Designing a minibinder against a TnsA endonuclease N-terminal domain-containing protein

The target is a TnsA endonuclease N-terminal domain-containing protein from Gammaproteobacteria.

Target sequence: MSEGESSFLYLAEFRDSVIDIREQFPLLPIDLSIKIANTLDLRHPTIPDSKVLNVLTMDCLLTCYDKHKGVWYEAVSVKSKAEDLADKRTAEKLDIERVWWELLGVPFRVYINTPENQTVVVN

Starting binder sequence: QESISEVVEAFARYFREDPKAREAIEEIFKRNPRILKLLAELVEDNGPEAVEYFLYTLLQIYAA

Here is the predicted structure of the unmutated complex.
């Protein structure tokens, strides 16, 4: 677990609606992320030093509950700094992840671990 | 529409002996009808193995 992920988990526990947090959730089947990458004209990530395609994982998958709304889920990618978003490979991976969750009807968020930029869930 | 029917039949076959999983997936399909269309496209492109993995992933996401 990265330091950014640890900071996010700490802040997420203060949200009353968050009842469970799953880490490193695998985006399966890989066929879906490959289809998304091809549709976006992006190259799908591979295992380091390999031609083998790598299964993407979501940093955090939140289970949320409110007595009026019921249960819902939120997917969160955690970045330690905003400069990470300027990296082309990072941005491409995030685009694949964003579409993956959008197709499943699950909100996707990017959390950047800075003192001023806390991820605020809009209810 | 024929691909969607094939998906529904495969879905019924995979969960014949698990009515709770069947009901959970049916609820997901009702809340997001385009998931059926997406699954049909995956079957067309990658064969029926995609059904099993995709349904399993849906259950893992929406676990209580």
């Amino acid at each position: 677990m990265s330091e950014g992920e640890s900071s996010f988990l700490y802040l997420a526990e203060f949200r009353d609606s968050v009842i469970d947090i799953r880490e490193q959730f695998p985006l399966l089947p890989i066929d879906l992320s490959i289809k998304i990458a091809n549709t976006l004209d992006l190259r799908h990530p591979t295992i380091p030093d390999s031609k083998v395609l790598n299964v993407l994982t979501m940093d955090c998958l939140l289970t949320c509950y409110d007595k009026h709304k019921g249960v819902w889920y939120e997917a969160v990618s955690v970045k330690s700094k905003a400069e990470d978003l300027a990296d082309k490979r990072t941005a491409e991976k995030l685009d694949i992840e964003r579409v993956w969750w959008e197709l499943l009807g699950v909100p996707f968020r990017v959390y950047i671990n800075t003192p001023e930029n806390q991820t605020v869930v809009v209810n | 529409q024929e691909s969607i029917s094939e998906v529904v039949e495969a879905f019924a076959r995979y969960f014949r002996e698990d009515p709770k999983a069947r009901e959970a997936i049916e609820e997901i399909f009702k809340r997001n009808p385009r998931i059926l269309k997406l699954l049909a496209e995956l079957v067309e492109d990658n064969g029926p193995e995609a059904v099993e993995y995709f349904l399993y992933t849906l259950l893992q996401i929406y676990a209580a």

Every structure here is computed, and every statement about binding is inferred from those models, with nothing measured.

1. What does N32F, in a loop of the starting binder, do? It is predicted to be damaging. N32 only grazes the target's L104 and G105, and the F32 variant has no reliable placement on the target. So light a contact explains little, though a large nonpolar ring may suit this loop less well than a small polar amide. The starting design stays.

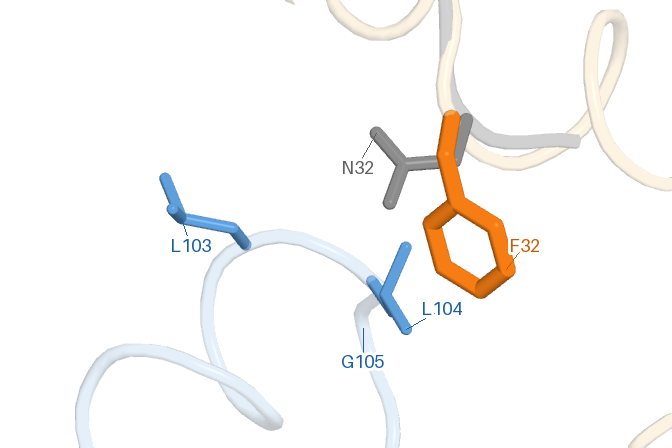
N32F is shown beside target L103, L104 and G105, with the old side chain in gray, the new one in orange and target residues in blue. Dashes in these pictures mark polar contacts in a single prediction; a bond that most other predictions lack is treated as absent in the text.

2. How does L42G, in the binder's third helix, fare? This design is expected to be a weaker binder and is set aside. L42 rests against the target's D31 and L32, whereas the variant cannot be positioned with confidence. Glycine removes the packing side chain and also tends to loosen helices, so either effect could contribute.

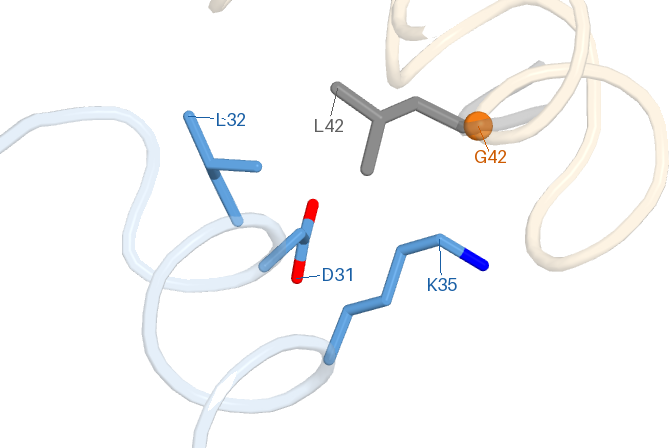
L42G is shown near target D31, L32 and K35, with the variant laid onto the earlier design's pose.

3. What follows from F54I, in the binder's fourth helix? The result is a predicted loss, so F54 stays. Its ring lies against the target's P29, L32 and L104, and with isoleucine no dependable complex emerges. Both side chains are hydrophobic, which suggests that the ring's reach or flat shape matters here.

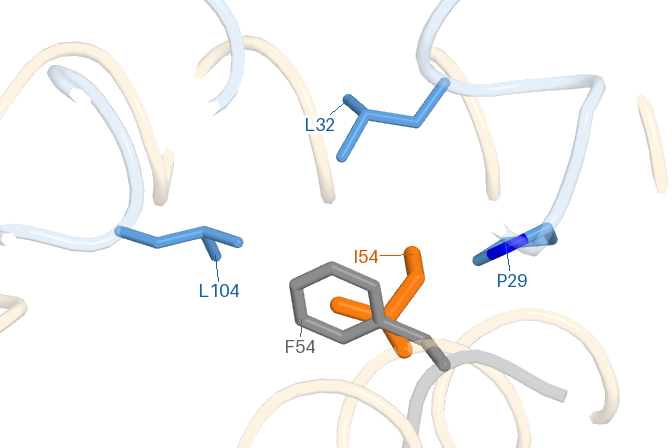
F54I is shown with target P29, L32 and L104.

4. What is the effect of I61A, near the end of that helix? It is predicted to be damaging and is dropped. I61 packs against the target's F25, W100 and W101, and its backbone hydrogen bonds to target R22. The variant's binding mode is uncertain. Alanine could in principle make the same backbone bond, but its methyl group probably covers too little of these aromatic residues.

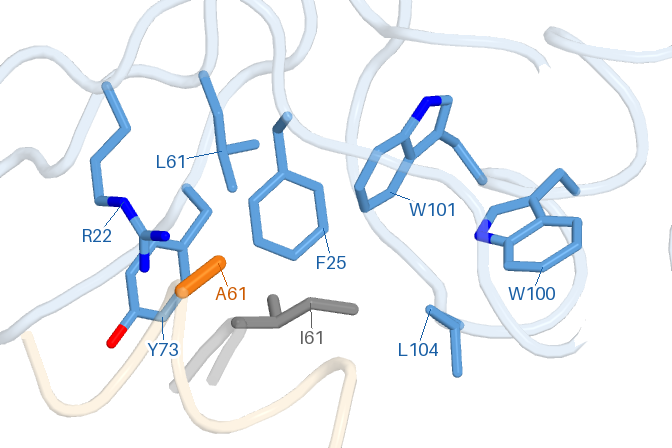
I61A is shown among target R22, F25, L61, Y73, W100, W101 and L104.

5. How do R34M, in the third helix, and I61L work together? The pair gives a predicted loss, and neither is kept. Binder R34 just brushes the target's L103 and G105, while I61 sits against the aromatic cluster. No trustworthy pose results. Leucine branches differently from isoleucine and methionine removes a charge, but the loss cannot be assigned to either mutation.

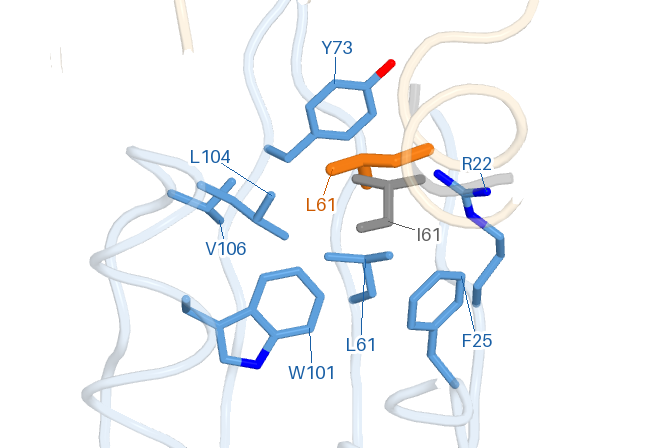
I61L is shown among target R22, F25, L61, Y73, W101, L104 and V106.

6. What does R34E do by itself? A weaker binder is expected, and the starting design remains the best so far. R34 has only its marginal contact with target L103 and G105, and the variant does not settle convincingly on the target. Both substitutions at this position remove a positive charge, which may matter, but the contacts do not establish a cause.

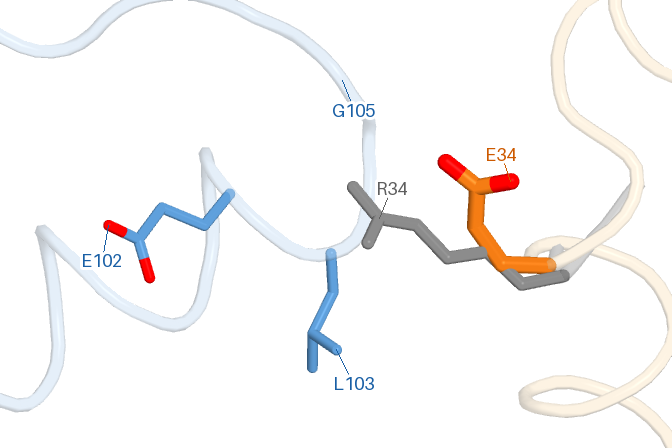
R34E is shown near target E102, L103 and G105, with the variant laid onto the earlier design's pose.

7. What happens with Y53E, in the fourth helix? It is predicted to be advantageous. Y53 packs against the target's P29 alone, whereas E53 contacts both L28 and P29 on that loop. Binder N46 also gains a hydrogen bond to target D31. Glutamate's flexible stem may lie along the loop more easily than a rigid ring, leaving its charged tip toward water. This becomes the best design so far.

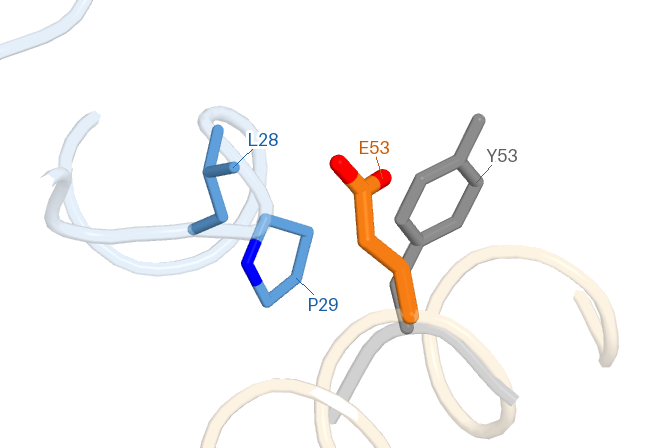
Y53E is shown against target L28 and P29.

8. How does E17N, in a binder loop, compare with the best design so far? It is predicted to be tolerated, with essentially no change. Neither side chain makes a lasting contact with the target, so trading a charged residue for a neutral polar one plausibly matters little here. The mutation is not carried forward.

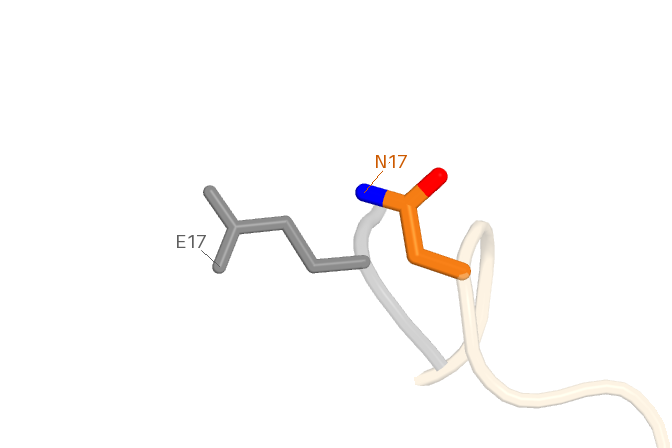
E17N is shown with no target residue close enough to be drawn.

9. What does L42S do to the design carrying E53? It brings a large predicted loss and is discarded. In this background L42 touches the target's P29, D31 and L32 only lightly, yet the serine variant has no credible pose. Like glycine, serine is small and a poorer helix former than leucine. L42 may therefore support the binder's own structure as well as covering the target.

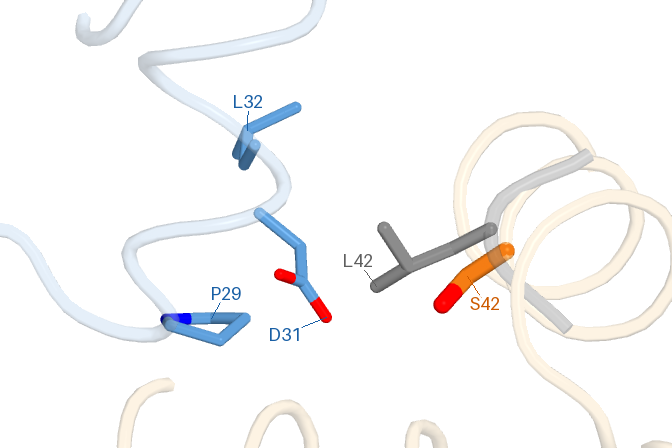
L42S is shown with target P29, D31 and L32.

10. What comes of D45E, in the third helix? The mutation is predicted to be tolerated, leaving the design about level with the best so far. Either acid forms a salt bridge with the target's K35, and the variant also gains a bridge from binder E41 to that lysine. The flexible lysine seems to accept either length of partner, with no evident benefit from the added bridge. D45 stays.

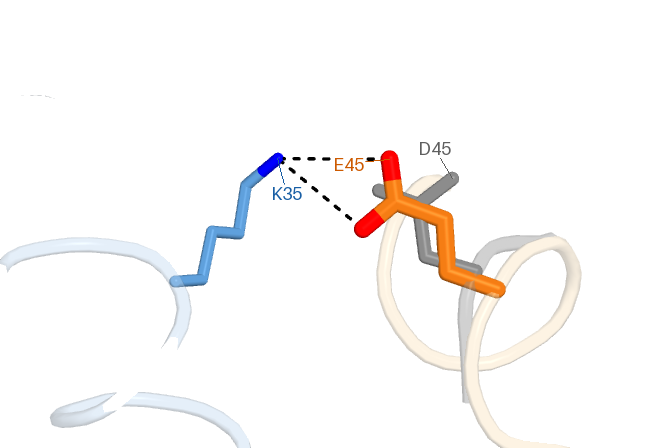
D45E is shown with target K35.

11. What do Q60M and Y62F do together at the end of the fourth helix? They give a predicted gain. M60 keeps glutamine's backbone hydrogen bond to target R22 and its packing against F25. F62 keeps tyrosine's backbone bond and packing with target Y73, and adds contact with V106. Both mutations make a side chain less polar, which plausibly suits these hydrophobic neighbors, though this design cannot divide the credit. Both join E53 in the best design so far.

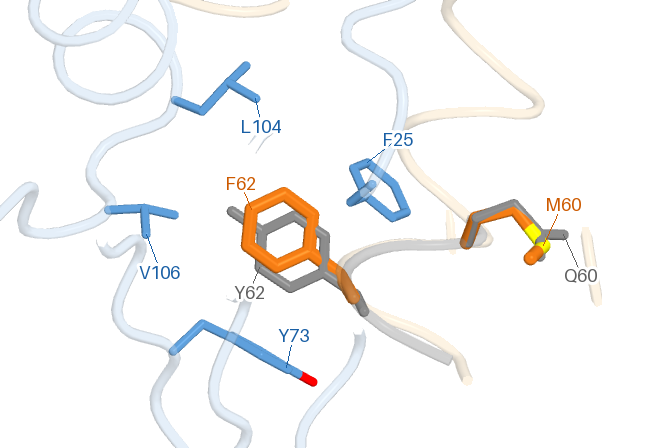
Y62F and Q60M are shown with target F25, Y73, L104 and V106.

12. How does the design respond to I35L and N46K, both in the third helix? It is expected to be a weaker binder, so neither is retained. Binder L35 contacts target L104 as isoleucine does, and K46 adds a salt bridge to its packing on target D31. However, binder L42 leaves D31, binder F54 leaves target L32 and L104, and binder E53 comes close to the like charge of D31. These shifts may outweigh the new bridge, but neither mutation can be singled out.

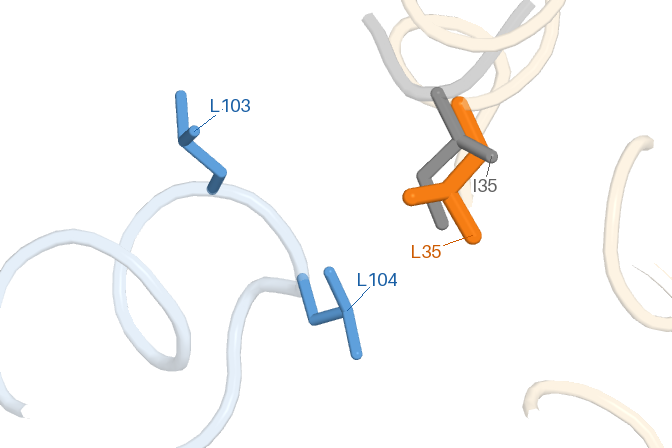
I35L is shown beside target L103 and L104.

13. What does N32F do in the design carrying E53, M60 and F62? It is predicted to be damaging here too. N32 now hydrogen bonds to the backbone of target L104, whereas F32 merely skims L104 and G105. Binder R31 gains a bond to the backbone of target V71, but L42 loses contact with target D31 and E53 approaches that acid. Since the mutation also hurts the starting design, which lacks the N32 bond, a poor fit of the ring is a plausible common cause. N32 stays.

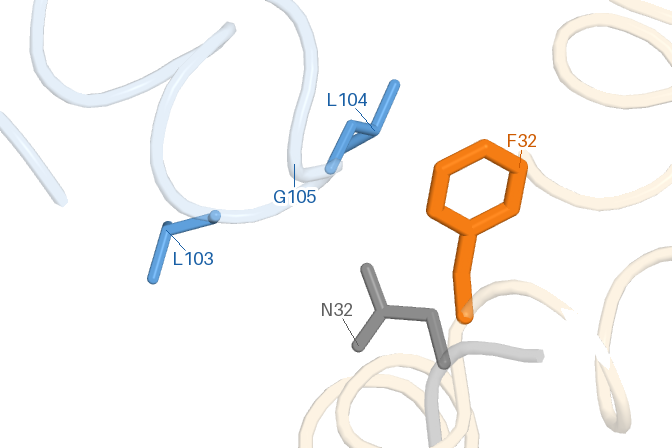
N32F is shown in this background beside target L103, L104 and G105.

14. What happens when M60Q restores the original glutamine while F62 remains? The reversal is a predicted loss. Both residues make the backbone bond to target R22 and pack against F25, although with glutamine binder E53 lies close to the like charge of target D31. This isolates a contribution from M60, probably because its nonpolar side chain suits the F25 ring better than an amide does. M60 is retained.

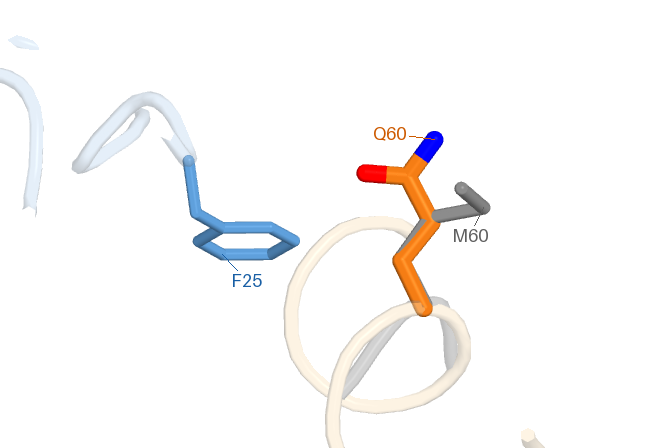
M60Q is shown against target F25.

15. How does I28K, in the binder's second helix, fare? A weaker binder is expected, and I28 stays. Neither residue contacts the target consistently, although the variant loses the bond from binder N32 to the backbone of target L104. Direct contacts do not explain the result. A charge in place of isoleucine may disturb the binder's own packing.

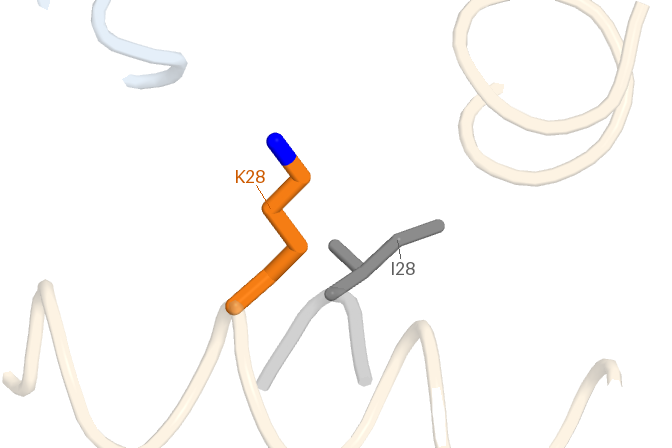
I28K is shown with no target residue close enough to be drawn.

16. What is the effect of A50W, in the fourth helix? It is predicted to be damaging and is not kept. A50 packs against target D31, and tryptophan reaches P29 as well. Binder L42 gains contact with target K35, but both L42 and N46 lose their packing on D31, and the N32 bond to target L104 disappears. The bulky ring appears to crowd its neighbors away from D31.

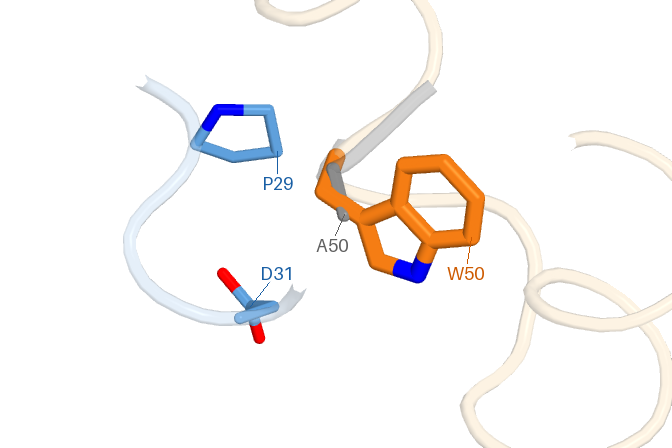
A50W is shown against target P29 and D31.

17. And what does A50V do at the same position? It is predicted to be advantageous and is carried forward. Valine also extends alanine's contact with target D31 to P29, but binder L42 and N46 stay against D31. A modest increase in size seems to fill the space without crowding. The gain comes despite losing the N32 bond and the packing of F54 on target L32 and L104, so losing those contacts need not harm a design.

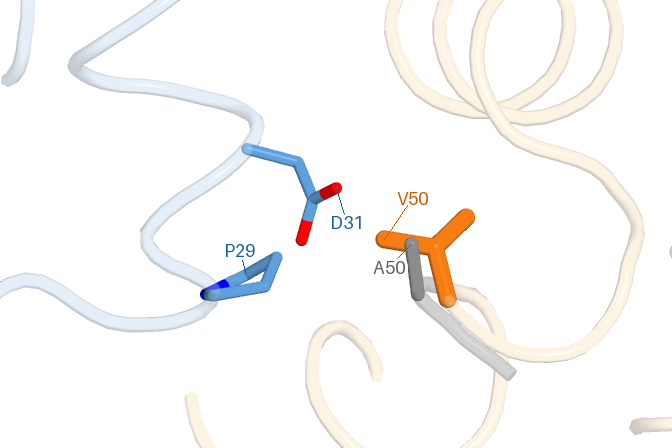
A50V is shown against target P29 and D31.

The best design overall carries A50V, Y53E, Q60M and Y62F. It is expected to be a much stronger binder than the start, and its interface is modelled with confidence.

Final binder sequence: QESISEVVEAFARYFREDPKAREAIEEIFKRNPRILKLLAELVEDNGPEVVEEFLYTLLMIFAA

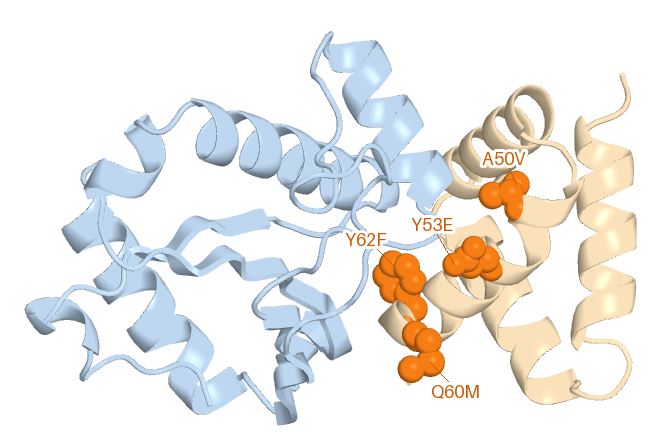
The final complex is shown with the target in pale blue, the binder in pale orange and side chains that differ from the start as orange spheres.

For this target, the predictions favor a largely hydrophobic face built from the binder's third and fourth helices. At the end of the fourth, they favor isoleucine at 61 against target F25, W100 and W101, and methionine over glutamine at 60 against F25. F62 packs on target Y73 and V106, though its benefit is never isolated. Backbone hydrogen bonds to target R22 and Y73 hold this segment, while binder T57 bonds to the backbone of target L28 and packs against F25, L28 and W100.

Around target L28, P29 and D31, the models prefer valine at 50, glutamate at 53 and the phenylalanine ring at 54, with N46 hydrogen bonding to D31. In the third helix, binder I35, L38 and L42 supply nonpolar side chains to cover target L32, L103 and L104. Acids at 41 and 45 pair with target K35, and either aspartate or glutamate serves at 45.

The predictions disfavor glycine or serine at 42, isoleucine at 54, alanine at 61 and tryptophan at 50. They also disfavor lysine at 28, phenylalanine at 32 and glutamate at 34, even though those binder positions make little or no contact with the target.